# An antibody Fv against a plasmid stabilization protein

The target was a plasmid stabilization protein from the FCB group of bacteria, possibly a single domain of it: MAKQEKTAYEVKLTANALQNIDEITGYIAFVNHQFLNAAKVGDAIFAAIERIGNTPFAYKECPEMPTKSKMYRQAVCSSWLIIYKISGMKIIVLGIIHKSRKPSKIRSLKKQDK

The starting Fv, with its heavy and light chains each numbered sequentially: VH: QVQLQESGPGLVKPSETLSLTCTVSGGSVSSSDYSWGWIRQPPGKGLEWIGSIYLGGVTAYNPSLKSRVTISVDTSKNQFSLKMNSMTAADTAVYYCARGELSLKGRPPGSWSGPFDYWGQGTLVTVSS VL: QSALTQPPSVSGAPGQRVAISCTGSSAKTEKLRGVHWYQQLPRTAPKLLIYGNNQRPSGVPDRFSGSQSGTSASLVITGLQPEDEADYFCQSGQGDWRDVVFGTGTKVTVL

Predicted structure:
């Protein structure tokens, strides 16, 4: 059988993921005074989330949260990682976190899996 | 005392373009503390956000209206404006301009999306066939 | 962009408590982002009543309170007074990180 080229996944963002987007864009806009860049970054993060929903298995396993099924994944978006879980036909975005964060901060996103 | 006042035509023909202007007094459209929004309300119905503009010309629009809406700022006149193409009878509504407060202490959730703390009185725009 | 769902009307006698729900329907999130509430008296512009789920602007009486849990938010009016008869709208974001979505509106009637 040919590979499935498109699967309909339901993408959900956690409250933490939404807050991360607000914090990232707010810092760029109001601390760095770069309103256009904040808009570009916010749009890029949402575009990356849409791509994850289209091809969730195309991104590598999150090395901080190994599982047999490789259900916890990460996607790079500029300076940030989008950390998500694949659960059947659902994609749960757990958080958006800077690439330089300690592994323990990345692992703590597992608590957002509810 | 910030005050906002809508101005523009009350009657628009189908397929034509609506142009409205909001004049801001007692404050500046160029402040980084605020966004500037357009919201409409069909008679007897609810509120619908059209779009907002931020410092530097950054805009956000209602996705269902985005293809025909433009919001802009004229800093020399302390005004912001709405242009909406291809008007139909369904666009008949009271049009409000409003100020969005971005600099709330503690930055509560949803701060990019308002709240809208000052509103104009509204202007009825009728699209007649 | 679907409107947030509110009951069309609620009513109460003076001094009673009424509550107005506001429920999201976005497929992208199970939770509302920051909920604001507006009061609209007849033939007037909306007035900000509650922001950031539960914050009251200066001049808004403490008988108005707000809360949010998951995909639902609530505005509560205690000690209902005749001047509270108005339309009430919630506002939140549901999809895009800058979107603005209003509720369907609730008419409060004071008996």
């Amino acid at each position: 059988m040919a590979k499935q080229e498109k699967t309909a996944y339901e993408v959900k963002l956690t409250a933490n993921a939404l807050q991360n987007i607000d914090e990232i864009t707010g810092y760029i806009a109001f601390v760095n005074h770069q309103f256009l860049n904040a808009a570009k970054v916010g749009d890029a993060i949402f575009a990356a989330i849409e791509r994850i929903g289209n091809t969730p298995f195309a991104y590598k396993e999150c090395p901080e949260m190994p599982t047999k099924s490789k259900m916890y994944r990460q996607a790079v978006c500029s300076s940030w990682l989008i950390i998500y879980k694949i659960s059947g036909m659902k994609i749960i975005v757990l958080g958006i976190i800077h690439k330089s964060r300690k592994p323990s901060k990345i692992r703590s996103l597992k608590k957002q899996d509810k | 005392q910030v005050q906002l006042q809508e101005s523009g035509p009350g009657l628009v023909k189908p397929s034509e373009t609506l142009s409205l202007t909001c004049t801001v007094s007692g404050g500046s459209v160029s402040s980084s503390d605020y966004s500037w929004g357009w919201i409409r309300q069909p008679p007897g119905k609810g509120l619908e956000w059209i779009g907002s503009i931020y410092l530097g010309g950054v805009t956000a629009y209602n996705p269902s209206l985005k293809s025909r809406v433009t919001i802009s700022v004229d800093t020399s006149k302390n005004q912001f404006s709405l242009k909406m193409n291809s008007m139909t009878a369904a666009d008949t509504a009271v049009y409000y301009c409003a100020r969005g407060e971005l600099s709330l202490k503690g930055r509560p959730p949803g701060s990019w999306s308002g709240p809208f703390d000052y509103w104009g009185q509204g202007t009825l725009v009728t699209v007649s066939s | 962009q679907s409107a947030l769902t509110q009951p069309p009307s609620v009513s109460g006698a003076p001094g009673q408590r009424v509550a107005i729900s506001c429920t999201g329907s976005s497929a992208k999130t199970e939770k509302l982002r920051g909920v604001h509430w507006y009061q609209q008296l007849p033939r007037t512009a909306p007035k900000l009543l509650i922001y950031g789920n539960n914050q009251r602007p200066s001049g808004v009486p403490d008988r108005f309170s707000g809360s949010q849990s998951g995909t639902s938010a609530s505005l509560v009016i205690t000690g209902l007074q005749p001047e509270d008869e108005a339309d009430y709208f919630c506002q939140s974001g549901q999809g895009d990180w800058r979107d603005v979505v209003f509720g369907t509106g609730t008419k409060v009637t004071v008996l």

All structures and outcomes described here were predicted by computer, and none was checked by experiment.

## Loops of the heavy and light chains

The first design combined heavy Gly56→Ser in CDR-H2 with light Gly95→Ala in CDR-L3. Neither glycine had known contacts, because the starting Fv could not be placed reliably on the target. The pair was predicted to bind worse. Placement remained uncertain, and the starting sequence stayed the running best.

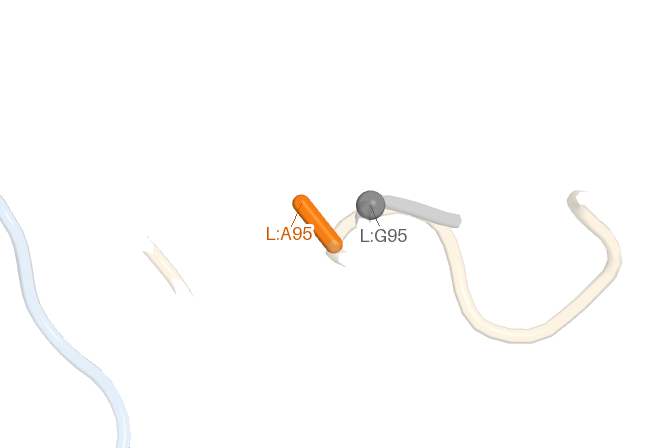
Light Gly95→Ala, with no target residue near enough to draw; close-ups show old side chains in gray, new ones in orange and target residues in blue. Here and below, any dashes link polar atoms that lie close in one sampled model; the description keeps to bonds found in a majority of the models.

Heavy Gly110→Gln in CDR-H3 came next, with light Arg98→Leu in CDR-L3, again at positions without assignable contacts. This design came out behind in the prediction, and no dependable structure emerged to explain why.

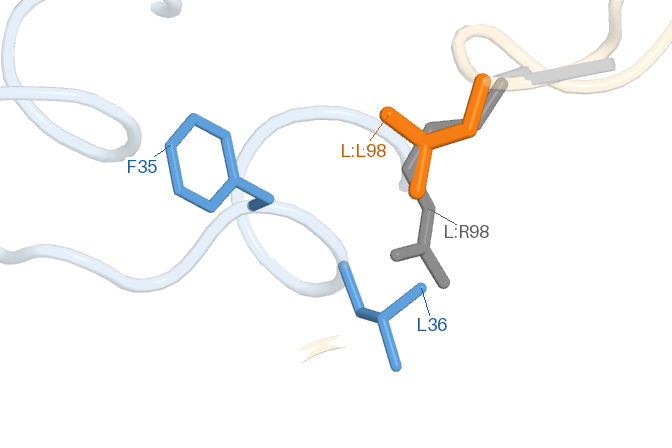
Light Arg98→Leu with target Phe35 and Leu36, the old binder overlaid on the new pose.

Light Arg98→Leu was then tried alone. It too was predicted to bind worse than the start. Exchanging this positive side chain for a hydrophobic one was therefore unfavorable by itself, though the binding mode was still unresolved.

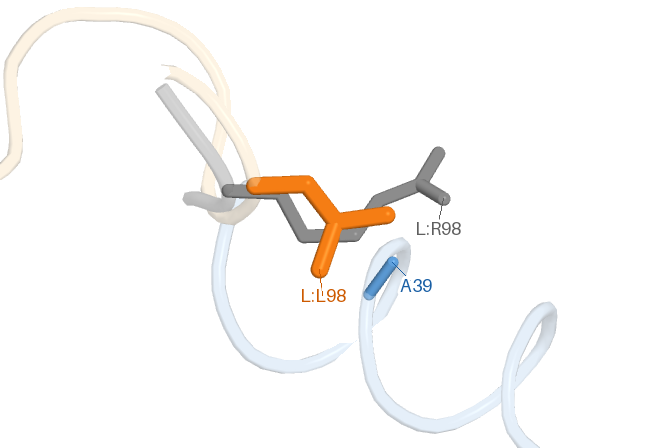
Light Arg98→Leu with target Ala39, the old binder overlaid on the new pose.

Light Arg33→His changed a CDR-L1 residue whose partners were likewise unknown. The prediction was essentially unchanged, the placement stayed doubtful, and arginine was retained.

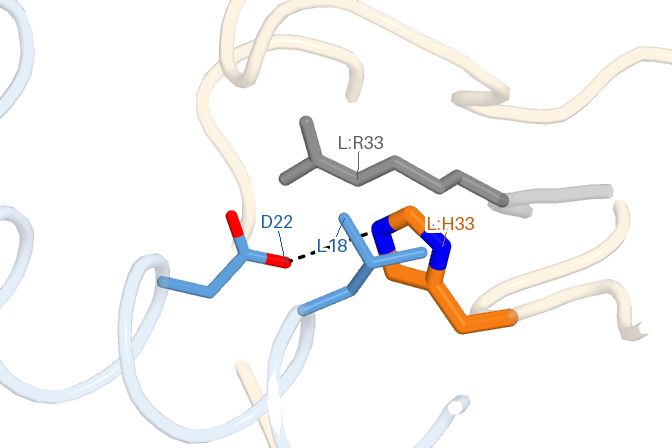
Light Arg33→His with target Leu18 and Asp22.

The next design paired heavy Ser111→Thr with light Thr29→Ile, neither of which had an established contact to lose. It was predicted to bind far better and became the running best. A defined complex appeared, with light Ile29 against target Leu18 and heavy Thr111 just grazing target Phe30. Replacing a polar threonine with isoleucine plausibly supplied a hydrophobic anchor, although this design could not separate the two substitutions.

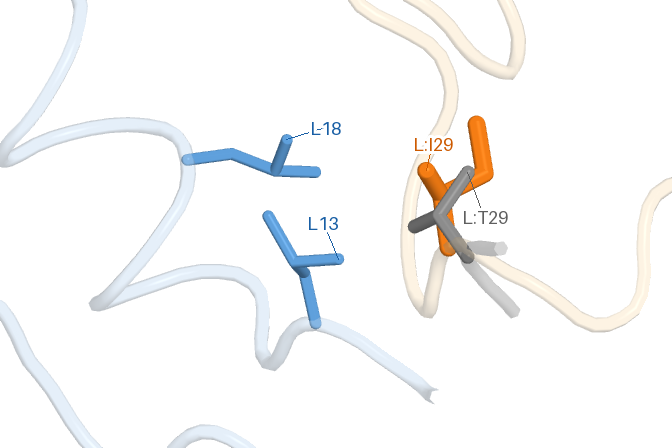
Light Thr29→Ile with target Leu13 and Leu18.

## Light CDR1 and the target's strand

Light Lys28→Asn altered a residue whose backbone was hydrogen-bonded to Leu13, in a strand of the target. The design came out behind the running best in the prediction. The binder shifted, and Asn28 bonded to the backbone of target Val11 and touched target Lys6. Despite new contacts elsewhere, light Ile29 left target Leu18 and heavy Trp112 lost its hydrogen bond to target Thr25, which suggested that the shift cost more than it gained.

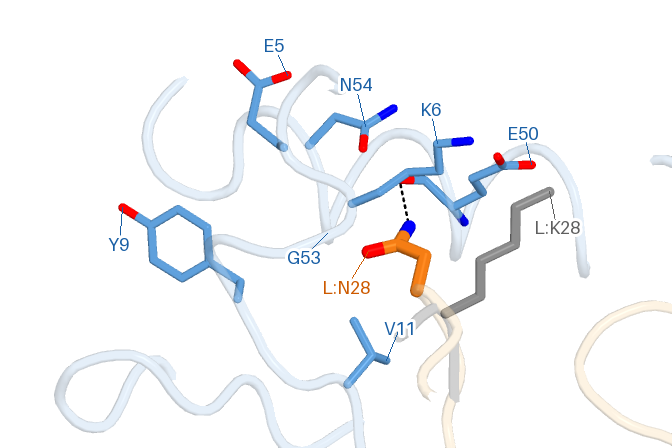
Light Lys28→Asn with target residues including Lys6, Val11 and Glu50, the old binder overlaid on the new pose.

Light Lys31→Tyr replaced a side chain that rested on target Ala15. Predicted binding improved, and this became the running best. The tyrosine lay against target Leu13, Leu18 and Phe46, while light Ile29 moved from Leu18 to target Val11, Leu13 and Phe46. An aromatic ring probably suited this hydrophobic patch between strand and helices better than a charged lysine, enough to offset the loss of Lys28's backbone bond.

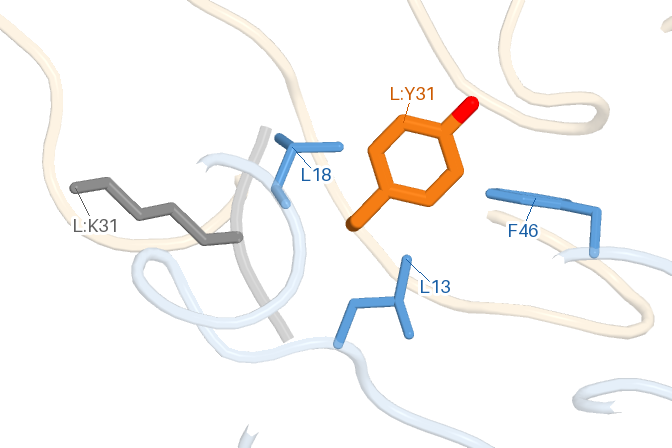
Light Lys31→Tyr with target Leu13, Leu18 and Phe46, the old binder overlaid on the new pose.

Light Lys28, now only brushing target Val11 and Glu50, was the site of Lys28→Ile. The design was predicted to bind far worse. Isoleucine made only glancing contacts with the strand, and light Ile29 slipped from target Val11, Leu13 and Glu50 back to Leu18. Position 28 seemed to matter through the seating of its neighbor.

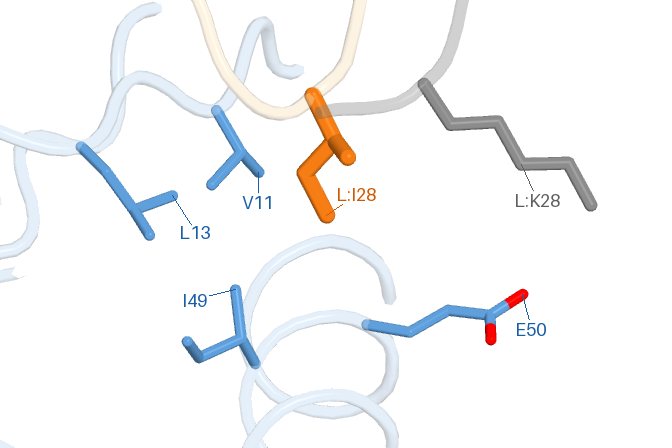
Light Lys28→Ile with target Val11, Leu13, Ile49 and Glu50, the old binder overlaid on the new pose.

## Light CDR1 and the heavy-chain loops

Light Lys28→Tyr was combined with heavy Leu102→Phe, at a leucine that leaned on target Phe30. The pair came out far behind in the prediction. Heavy Phe102 reached target Phe35 as well, and light Tyr28 touched target Val11 and made a backbone bond to Leu13. However, light Ile29 lost target Val11, Phe46 and Glu50. Its displacement was again a likely cause, though either substitution could have contributed.

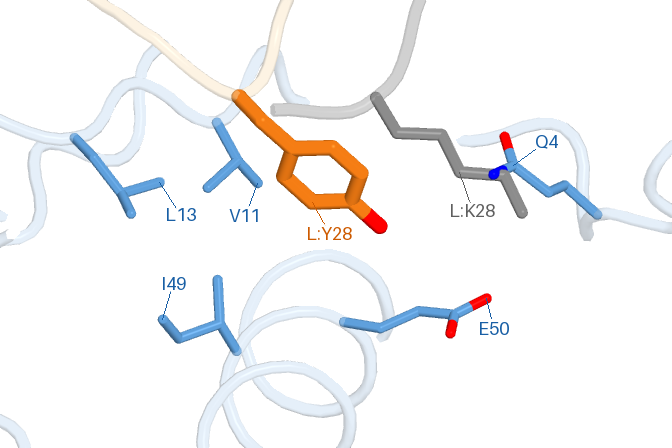
Light Lys28→Tyr with target residues including Val11, Leu13 and Glu50, the old binder overlaid on the new pose.

Heavy Tyr54→Met accompanied light Ile29→Phe. The tyrosine skimmed target Phe35, whereas the isoleucine nestled among target Val11, Leu13, Phe46, Ile49 and Glu50. Far worse binding was predicted. Met54 remained peripheral, Phe29 kept only Leu13, Phe46 and Ile49, and light Glu30 lost its backbone hydrogen bonds to target Val11 and Leu13. Heavy Trp112 also left target Phe35. The ring may have been too bulky to let the loop lie along the strand.

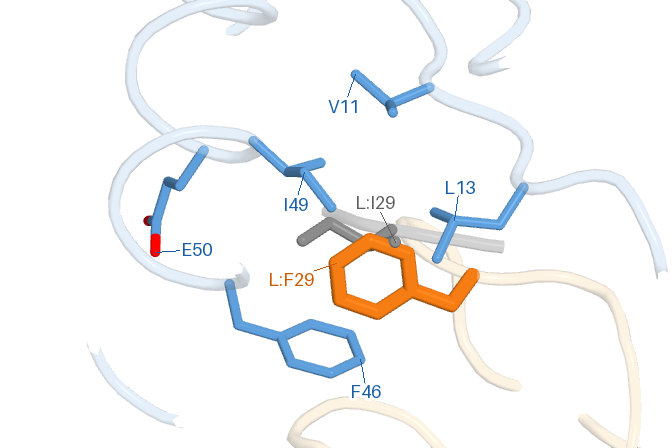
Light Ile29→Phe with target Val11, Leu13, Phe46, Ile49 and Glu50.

Heavy Ser32→Gly removed a side chain that met target Phe35, while light Gly34→Glu added one where there was no persistent contact. This design came out ahead in the prediction, and both substitutions passed into the running best. Gly32 only grazed target Phe30 and Phe35, and Glu34 found no steady partner, so the contacts did not explain the gain.

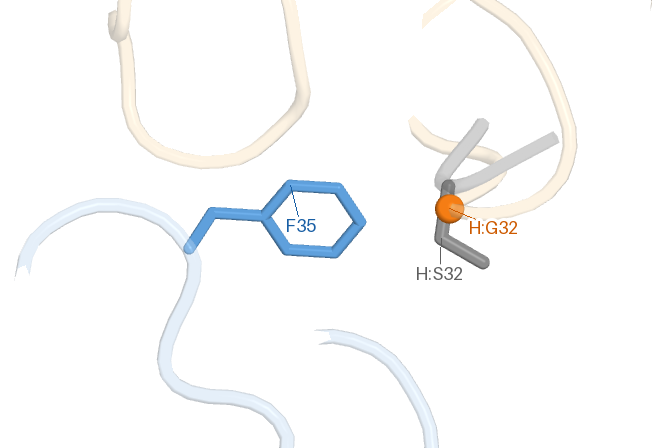
Heavy Ser32→Gly with target Phe35.

Heavy Leu55→Tyr, at a residue lying on target Phe35, was tried with light Ile29→Gly, at the isoleucine in the hydrophobic patch. The result was predicted to bind far worse. Tyr55 kept the Phe35 contact, but Gly29 scarcely reached the target. Light Glu30 traded its backbone bonds for a salt bridge to target Lys12, and light Tyr31 left target Leu13. Removing the anchor probably let the loop slide.

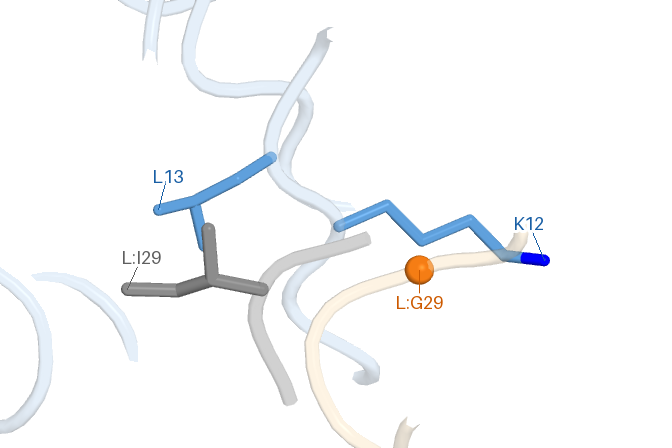
Light Ile29→Gly with target Lys12 and Leu13, the old binder overlaid on the new pose.

Light Ile29→Gly was next paired with light Glu30→Asp. The glutamate had bonded to the backbone of target Val11 and Leu13, while sitting near the like charge of target Glu10. The prediction put this design far behind. Asp30 held no steady contact, and light Tyr31 lost target Leu13, Leu18 and Phe46. New hydrogen bonds from light Ser26 and Lys28 apparently could not replace the hydrophobic contacts.

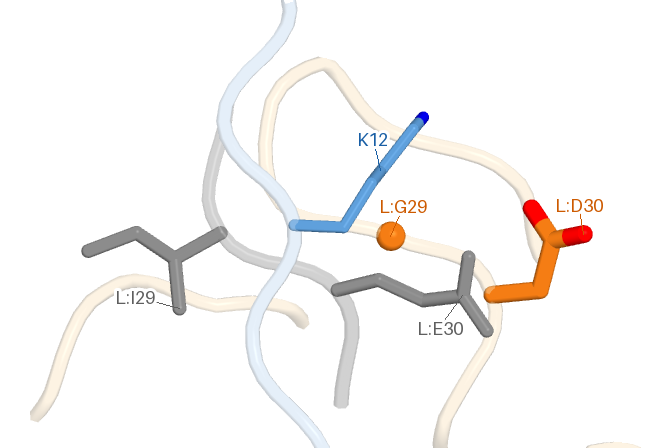
Light Ile29→Gly and Glu30→Asp with target Lys12, the old binder overlaid on the new pose.

## Heavy CDR3 and light CDR1

Heavy Ser113→Phe put a ring at a position with no lasting target contact. The design came out about level in the prediction and was not kept. Phe113 met target Asp22 and a few contacts formed elsewhere, but heavy Trp112 lost its hydrogen bond and packing with target Thr25. Gains and losses may have canceled.

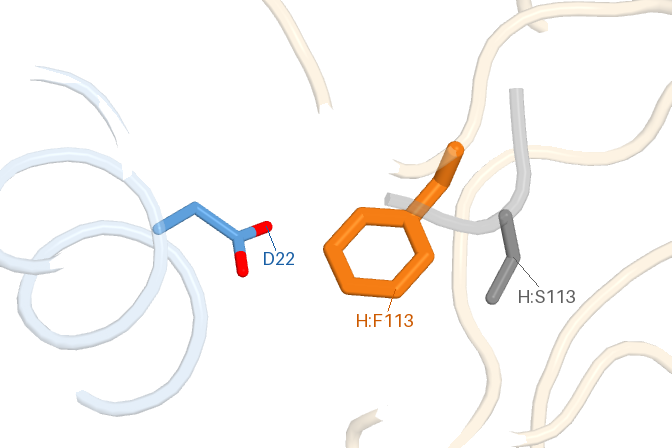
Heavy Ser113→Phe with target Asp22.

Light Lys28→Asn was revisited in the current running best, where the lysine lay against target Glu50. This time it was predicted to bind far worse. Asn28 made a backbone bond to target Leu13, and light Ile29 gave up target Val11, Phe46 and Ile49 for Leu18. Every replacement of Lys28 had disturbed Ile29, suggesting that the long, positive side chain helped to position the loop.

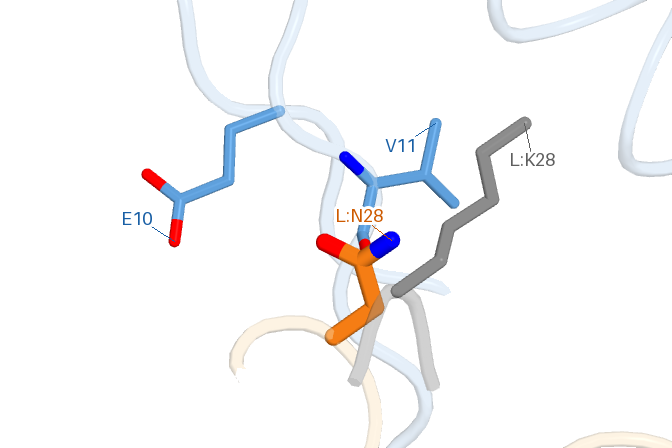
Light Lys28→Asn with target Glu10 and Val11, the old binder overlaid on the new pose.

Heavy Gly32→Ser restored the serine at the fringe of target Phe30 and Phe35, while light Glu30→Asp shortened the residue paired with the target's strand. Together they came out far behind in the prediction. Ser32 regained its Phe35 contact, and Asp30 kept the backbone bond to target Val11 but lost the one to Leu13. Weaker strand pairing was a plausible cause, but the design also undid part of an earlier favorable pair.

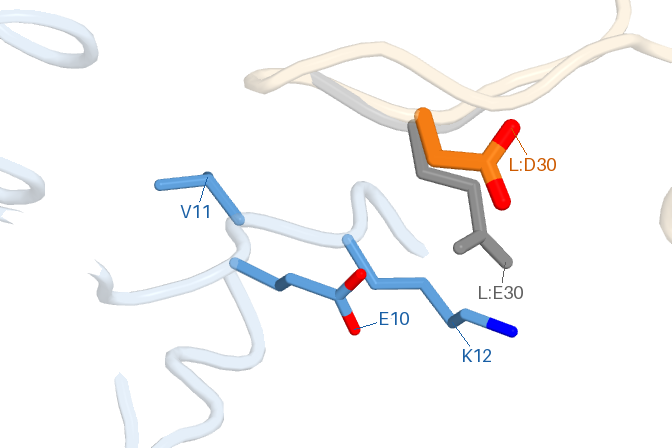
Light Glu30→Asp with target Glu10, Val11 and Lys12.

Heavy Thr111→Ser reversed an earlier substitution, at a residue that no longer touched the target consistently. Predicted binding stayed about the same, and threonine was retained. Ser111 brushed target Asp22, and light Lys28 formed a salt bridge with target Glu50. This indifference suggested that light Thr29→Ile had supplied most of the large early gain.

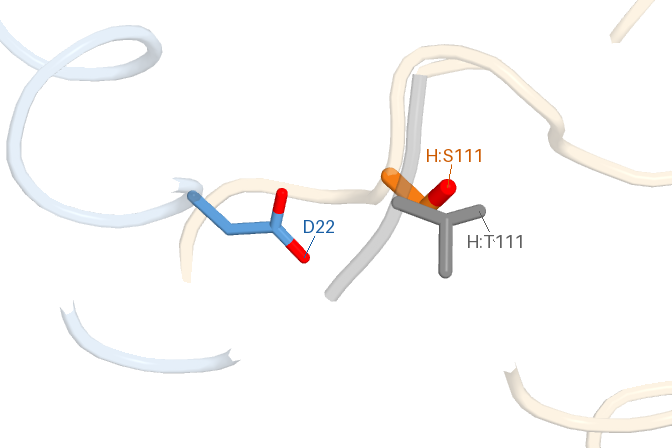
Heavy Thr111→Ser with target Asp22.

## The interface as a whole

The best design carried heavy Ser32→Gly and Ser111→Thr with light Thr29→Ile, Lys31→Tyr and Gly34→Glu. It had a confidently modelled interface and was predicted to bind far better than the start.

Its sequence was: VH: QVQLQESGPGLVKPSETLSLTCTVSGGSVSSGDYSWGWIRQPPGKGLEWIGSIYLGGVTAYNPSLKSRVTISVDTSKNQFSLKMNSMTAADTAVYYCARGELSLKGRPPGTWSGPFDYWGQGTLVTVSS VL: QSALTQPPSVSGAPGQRVAISCTGSSAKIEYLREVHWYQQLPRTAPKLLIYGNNQRPSGVPDRFSGSQSGTSASLVITGLQPEDEADYFCQSGQGDWRDVVFGTGTKVTVL

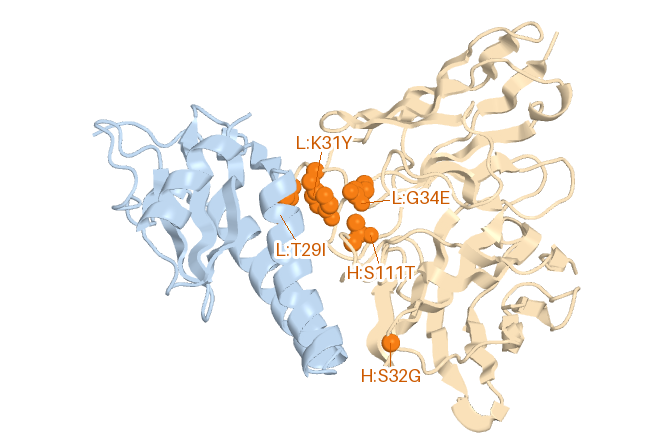
The final complex, with the target in pale blue, the binder in pale orange and side chains that differ from the start as orange spheres.

Above all, the predictions favored a light CDR1 fitted to the target's hydrophobic patch and strand. That meant a branched aliphatic isoleucine at light 29 against Val11, Leu13, Phe46 and Ile49, and an aromatic tyrosine at light 31 over Leu13, Leu18 and Phe46. Flanking the isoleucine, lysine was preferred at light 28, beside target Glu50, and glutamate at light 30, its backbone paired with the strand.

Large nonpolar side chains covered the target's helices in the model, though their individual contributions were not isolated. Heavy Trp112 and light Trp97 spanned target Thr25 to Phe46, heavy Leu55 and Val58 met target Phe35, and heavy Leu102 and Pro109 met target Phe30. Light Arg33 and Arg98 formed salt bridges with target Asp22 and Asp43, respectively. Heavy 111 and 113 tolerated the changes tried.

The predictions disfavored replacing light Lys28 or putting leucine at light 98. They also disfavored designs with glycine or phenylalanine at light 29 or aspartate at light 30, although those were tried only in pairs. New contacts did not compensate when light Ile29 was dislodged.